Q: How can a small helical protein grip a sheet surface where hydrophobic side chains lie among charged and polar ones? That is the problem posed by the laminin G-like domain of Caenorhabditis elegans laminin subunit alpha lam-3.

Target: DKIIGFPKPGYLITKGISIDNSSTFAFSFRTREENGTLVYQSSKLQKVSKRDSEDDGKGYIAFYLFRGYLVLHFGKDASSRKEVVTFRSSHPYNDGQVHAVFMERNGKIISVKVDDKEIGDSQSLSDETSVGTTSGRLILGGFSDDLKPPNNEIPITSFFIGCISDVFLNMKRVSLAPEKHNAQIGMC

Starting 64-residue minibinder: QLSLEELEKLFKSTDNPWLKEKYKYFEEFAREDESDTDDRQRRALRRHARYMLRYLLREYERLQ

The predicted pose of the binder on its target:
């Protein structure tokens, strides 16, 4: 299905993705809210009631809105600035219109566009072989009560209210046969 | 620079096996999904399609 509605605080959790050296990742969104978690995946995400998995350091991706501005963090380890790239848009996108986000990776080089505009200059990861695969599951819209992302990977955990649509990895639509709460697949 | 229609035409006419293989996945997607999308979503999806095809051309050029 092509569109996911988040009419109230909720989330969708589905199969994890891998952003390899030659990859594209894309989605569209629409909202009137200033803050919200759009897309998140991390090898470090764990249930608050359990601590049985080893941190393997395979990396993370976080797209979110802060005060209407789109932010991306992508890389291996949020505690090391040279292993993470950060993009922050100069324009807010919480105007109720559909905005298309397009992320490219070419080796170490990451770039991000929204609606035909690059959001900042392309940025380089420090080591091509240290990033490219994230383990874990892909999360859209927000976090369930039993999950707690590391604060240094994503500084907010606000639920996204709005629509997320047309999520693509490498020209393939991401599967939406998932665990969900309050998310509405196929409508917004 | 090139429109989505111009890019599609180029990919449909190419004899290059790498480009043909990559476009094959895109063509399957396009056939599968487009009829139920409202105008704003359709415009965003067409923008994604244009960028994906432009990305493929840049990758091809880099590999030469």
């Amino acid at each position: 299905d092509k569109i996911i509605g988040f009419p109230k605080p909720g989330y969708l959790i589905t199969k994890g993705i891998s952003i390899d050296n030659s990859s594209t990742f894309a989605f569209s969104f629409r909202t009137r809210e200033e803050n919200g978690t759009l897309v998140y995946q991390s090898s470090k995400l764990q249930k608050v009631s359990k601590r049985d998995s080893e941190d393997d350091g395979k990396g993370y991706i976080a797209f979110y809105l802060f005060r209407g501005y789109l932010v991306l963090h992508f890389g291996k380890d949020a505690s090391s600035r040279k292993e993470v790239v950060t993009f922050r848009s100069s324009h807010p996108y919480n105007d109720g219109q559909v905005h298309a986000v397009f992320m490219e990776r070419n080796g170490k080089i990451i770039s991000v566009k929204v609606d035909d505009k690059e959001i900042g200059d392309s940025q380089s990861l420090s080591d091509e072989t240290s990033v490219g695969t994230t383990s874990g599951r892909l999360i859209l819209g927000g976090f369930s009560d039993d999950l707690k992302p590391p604060n240094n990977e994503i500084p907010i955990t606000s639920f996204f209210i709005g629509c997320i649509s047309d999520v693509f990895l490498n020209m393939k639509r991401v599967s939406l046969a998932p665990e969900k709460h309050n998310a509405q697949i196929g409508m917004c | 620079q090139l429109s989505l229609e111009e890019l599609e035409k180029l990919f449909k006419s190419t004899d290059n096996p790498w480009l043909k293989e990559k476009y094959k996945y895109f063509e399957e997607f396009a056939r599968e999904d487009e009829s139920d999308t409202d105008d704003r979503q359709r415009r965003a999806l067409r923008r994604h399609a244009r960028y994906m095809l432009r990305y493929l051309l840049r990758e091809y050029e880099r590999l030469q």

A: It has to cover the nonpolar groups while leaving polar ones a partner or access to water. All structures and binding effects described here are computed predictions, not laboratory measurements.

Q: What does the opening mutation, p.Tyr55Gly in helix 3, do?

A: Predicted binding is far weaker. Binder Tyr55 rests against target Thr24, Glu104 and Asn106, hydrogen bonding to Asn106 and the backbones of Ser23 and Arg105. Glycine offers no side chain, may loosen the helix, and yields no reliable pose.

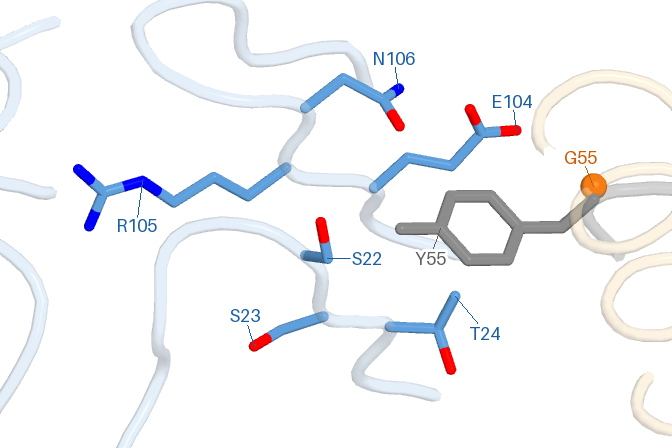
The p.Tyr55Gly variant on the earlier pose near target Thr24 and Asn106, with old side chains gray, new ones orange and target residues blue. These views use one predicted model apiece and draw its polar contacts as dashes; the text follows the consensus of the predictions, so the two can differ.

Q: And p.Lys22Ala in helix 2 with p.Gln41Glu in helix 3?

A: The modelled interface deteriorates sharply. Binder Lys22 only brushes target Met171, and binder Gln41 grazes target Ile3, Val98, Ser165 and Asp166. Glutamate might repel Asp166, but the variant's placement is uncertain and neither mutation is isolated.

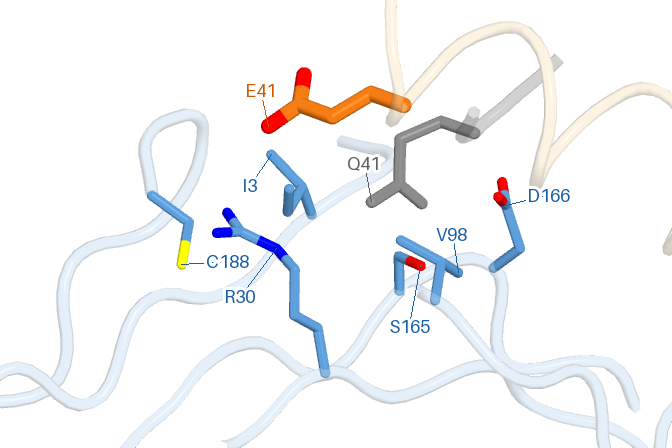
The p.Gln41Glu site beside target Ile3, Val98 and Asp166.

Q: What about p.Thr37Glu in a loop with p.Met52Val in helix 3?

A: Predicted affinity decreases greatly, with no dependable docking. Binder Thr37 hardly reaches target Lys2, whereas binder Met52 nestles among target Phe102, Phe168 and Met171. Shorter valine may underfill that patch, though either mutation could be responsible.

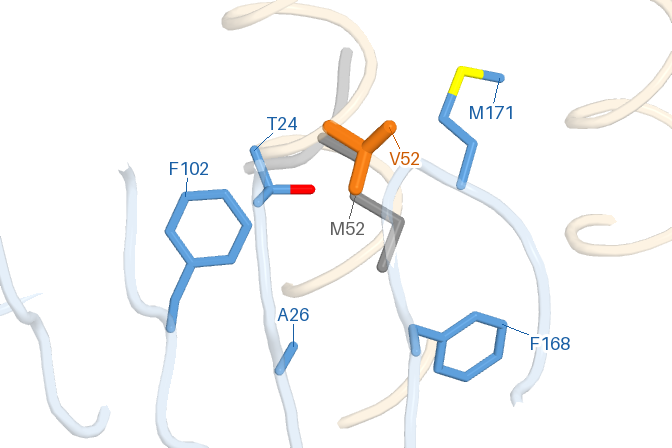
The p.Met52Val site with target Phe102, Phe168 and Met171.

Q: How does p.Tyr51Thr, also in helix 3, fare?

A: Predicted binding is weaker. Threonine still meets target Phe102 and hydrogen bonds to Asp116, but loses the ring's packing against Lys113 and Asp116 and its backbone bond. Contacts shift elsewhere too, but reduced coverage is a plausible cause.

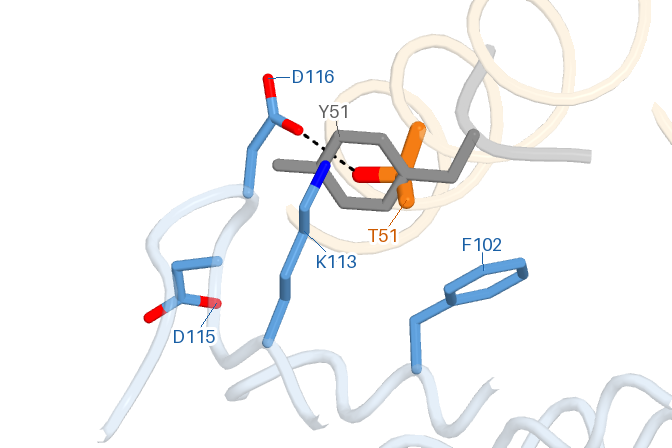
The p.Tyr51Thr site with target Phe102, Lys113 and Asp116.

Q: What happens with p.Tyr55Asn?

A: The modelled interface deteriorates badly, so the starting design remains the running best. No trustworthy pose emerges. Asparagine can hydrogen bond, but probably lacks the ring's reach across target Thr24 and Glu104.

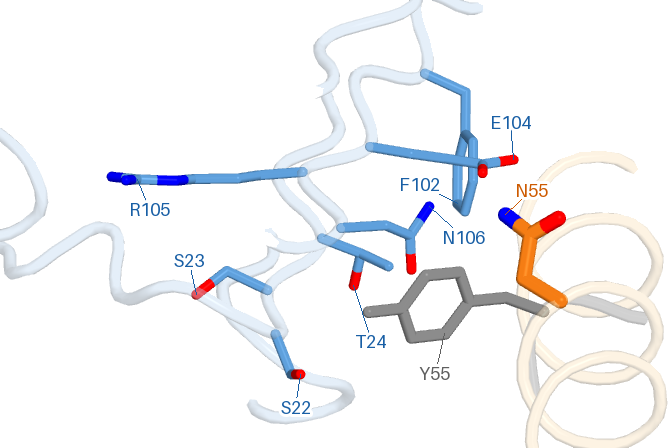
The p.Tyr55Asn variant on the earlier pose near target Thr24 and Glu104.

Q: The next round combines p.Gln41Tyr and p.Tyr55Phe. What follows?

A: Predicted affinity increases, making this the running best. Binder Tyr41 lies against target Ile3, Val98 and Ser165, which glutamine only skims, and hydrogen bonds to Arg30. Binder Phe55 gives up tyrosine's hydrogen bonds but covers target Ser22, Ser23, Thr24 and Glu104. This round alone cannot divide the credit.

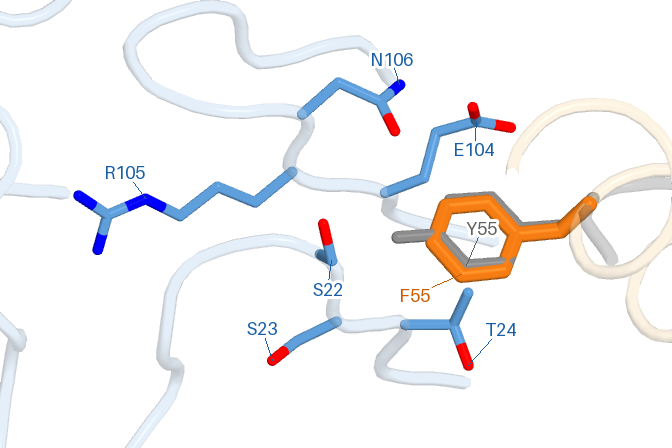
The p.Tyr55Phe site with target Ser22, Ser23, Thr24 and Glu104.

Q: On that design, what does p.Ala44Ile in helix 3 do?

A: Predicted binding becomes much weaker. Binder Ala44 lightly touches target Ser28, Val98 and Ala100. Branched isoleucine may be too bulky there, although no firm pose exists to confirm a clash.

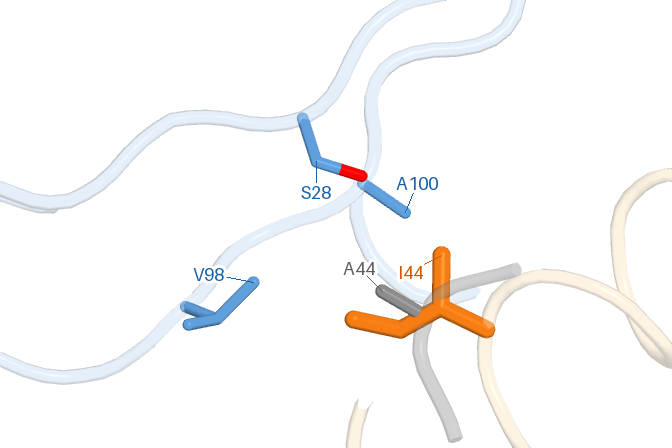
The p.Ala44Ile site facing target Ser28, Val98 and Ala100.

Q: And the reversion p.Phe55Tyr?

A: Predicted affinity is essentially unchanged, and Phe55 stays. The hydrogen bonds to target Ser23, Arg105 and Asn106 return, perhaps merely repaying the cost of taking the hydroxyl out of water. This points to binder Tyr41 as the source of the earlier gain.

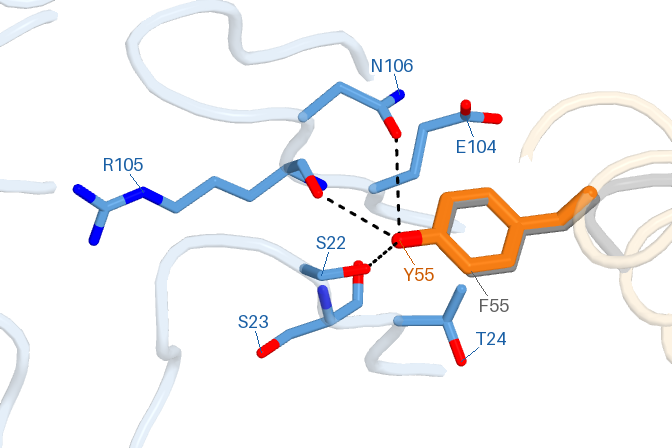
The p.Phe55Tyr site with target Ser23, Arg105 and Asn106.

Q: What of p.Tyr51Phe?

A: Predicted binding holds about level, and Tyr51 is kept. Phenylalanine trades hydrogen bonds to target Asp115 and Asp116 for packing against them, while still covering Phe102 and Lys113. Given the threonine result, the ring seems to matter more than the hydroxyl.

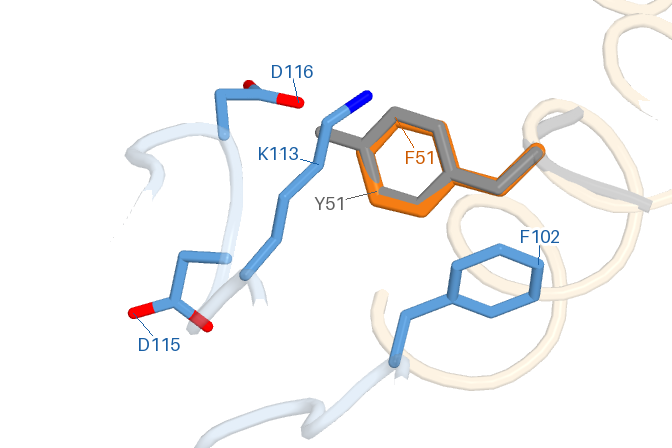
The p.Tyr51Phe site with target Phe102, Lys113, Asp115 and Asp116.

Q: How does p.Lys22Ile turn out?

A: The modelled interface deteriorates severely, leaving the binder without a convincing placement. Lysine's faint contact with target Met171 does not explain so large a loss.

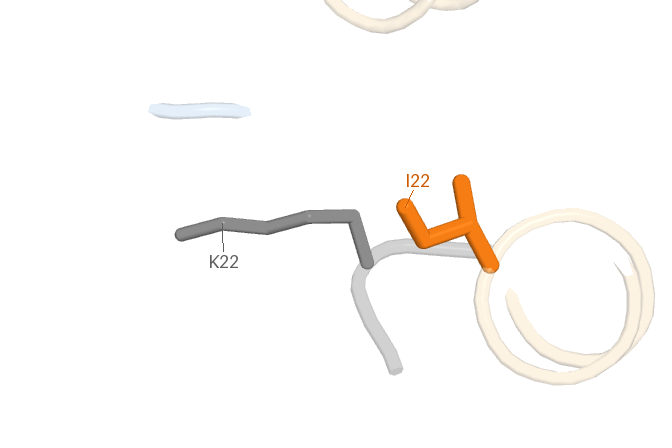
The p.Lys22Ile site, with no target residue near enough to draw.

Q: What about p.Glu32Gln in a loop with p.Arg62Tyr in helix 3?

A: Predicted affinity decreases steeply, and the pose becomes uncertain. Binder Glu32 forms a salt bridge with target Arg173 and a backbone hydrogen bond to Lys2, while binder Arg62 just grazes target Ser22 and Asn106. Neutralizing the glutamate is a plausible cause, but is not isolated.

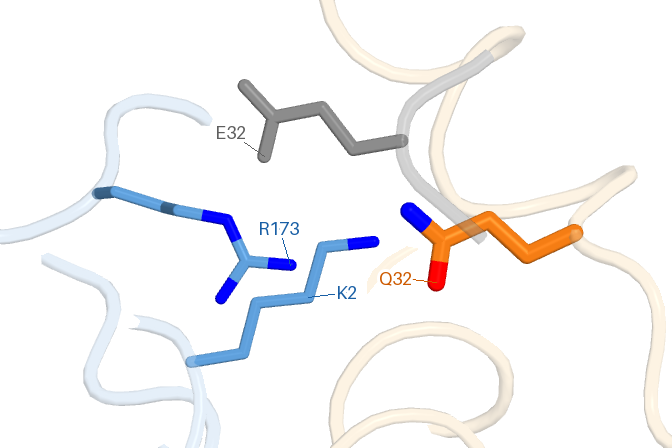
The p.Glu32Gln variant on the earlier pose near target Lys2 and Arg173.

Q: And p.Arg47Lys with p.Glu59Asn, both in helix 3?

A: Much weaker binding is predicted, without a settled pose. Binder Arg47 lies along target Asp115 and pairs with Asp116, and binder Glu59 hydrogen bonds to target Ser22. Lysine keeps the charge but lacks arginine's broad tip, and asparagine is shorter than glutamate, so either could matter.

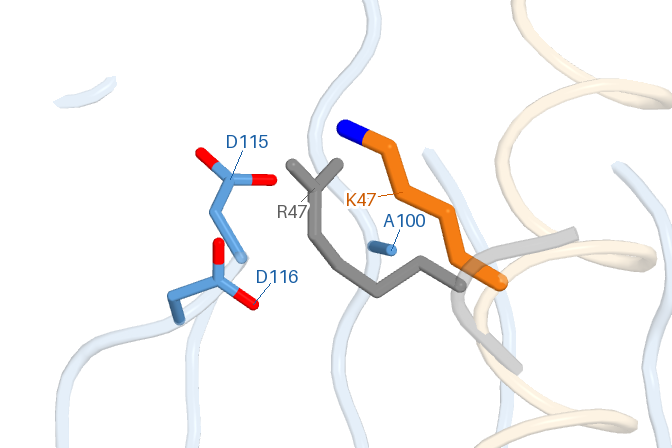
The p.Arg47Lys variant on the earlier pose near target Asp115 and Asp116.

Q: What comes of p.Lys22Ser with p.Glu32Met?

A: The modelled interface deteriorates greatly, and no reliable arrangement appears. Methionine cannot keep the salt bridge to target Arg173. Yet every variant replacing binder Lys22 fares badly, despite its slight contact with target Met171, so serine may contribute.

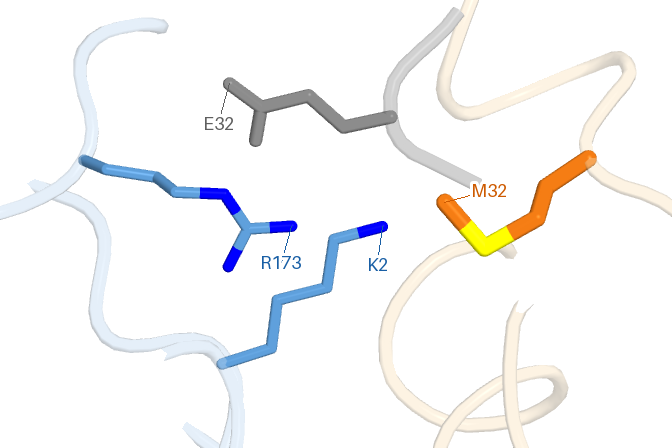
The p.Glu32Met variant on the earlier pose near target Lys2 and Arg173.

Q: What does p.Trp18Arg in helix 2 do?

A: Predicted binding is far stronger, and this becomes the running best. Tryptophan has no consistent target contact, whereas arginine forms a salt bridge with target Asp20. Binder Lys22 now hydrogen bonds to the target's Ser22 backbone and meets Asn170, and binder Tyr25 rests on target Lys172. The new charge pair may help seat helix 2.

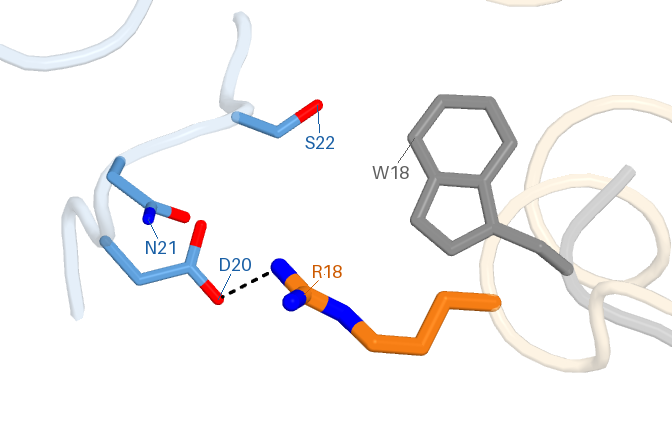
The p.Trp18Arg site near target Asp20, with the old binder laid onto the new pose.

Q: And p.Arg40Glu in helix 3?

A: Predicted affinity decreases, so Arg40 stays. That binder arginine touches target Val98 and sits near the similarly charged Arg30. Glutamate removes the apparent repulsion, keeps the packing and adds a hydrogen bond to Val98's backbone, so the contacts leave the loss unexplained.

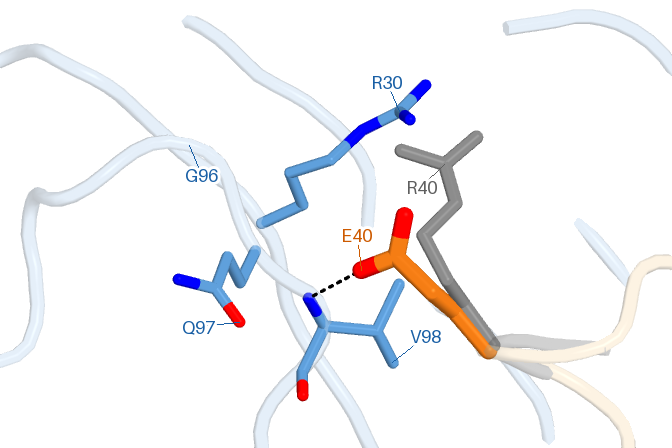
The p.Arg40Glu site with target Arg30 and Val98.

Q: Which design is best overall?

A: The one carrying p.Trp18Arg, p.Gln41Tyr and p.Tyr55Phe. Its interface is confidently modelled, and its predicted binding is far stronger than at the start.

Final sequence: QLSLEELEKLFKSTDNPRLKEKYKYFEEFAREDESDTDDRYRRALRRHARYMLRFLLREYERLQ

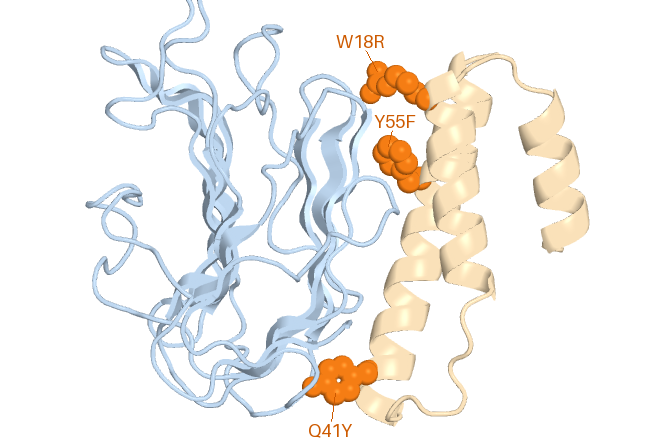
The final complex, with the target pale blue, the binder pale orange and the changed side chains as orange spheres.

Q: What does this target want from a binder?

A: Along binder helix 3, the predictions favor aromatic rings at 41, against target Ile3 and Val98; at 51, against target Phe102 and Lys113; and at 55, against target Thr24 and Glu104. Hydroxyls appear optional at 51 and 55. Binder Met52 fills the hydrophobic patch, and His48, never varied, hydrogen bonds to target Phe27 and Ser28.

Around that core, they favor arginine at 18 opposite target Asp20 and lysine at 22. Keeping binder Glu32 opposite target Arg173 and binder Arg47 opposite target Asp116 also looks prudent, although, as for Met52, the evidence comes from paired mutations. They disfavor small residues at 51 or 55, isoleucine in place of the small Ala44, and glutamate at 40, however attractive its charge looks.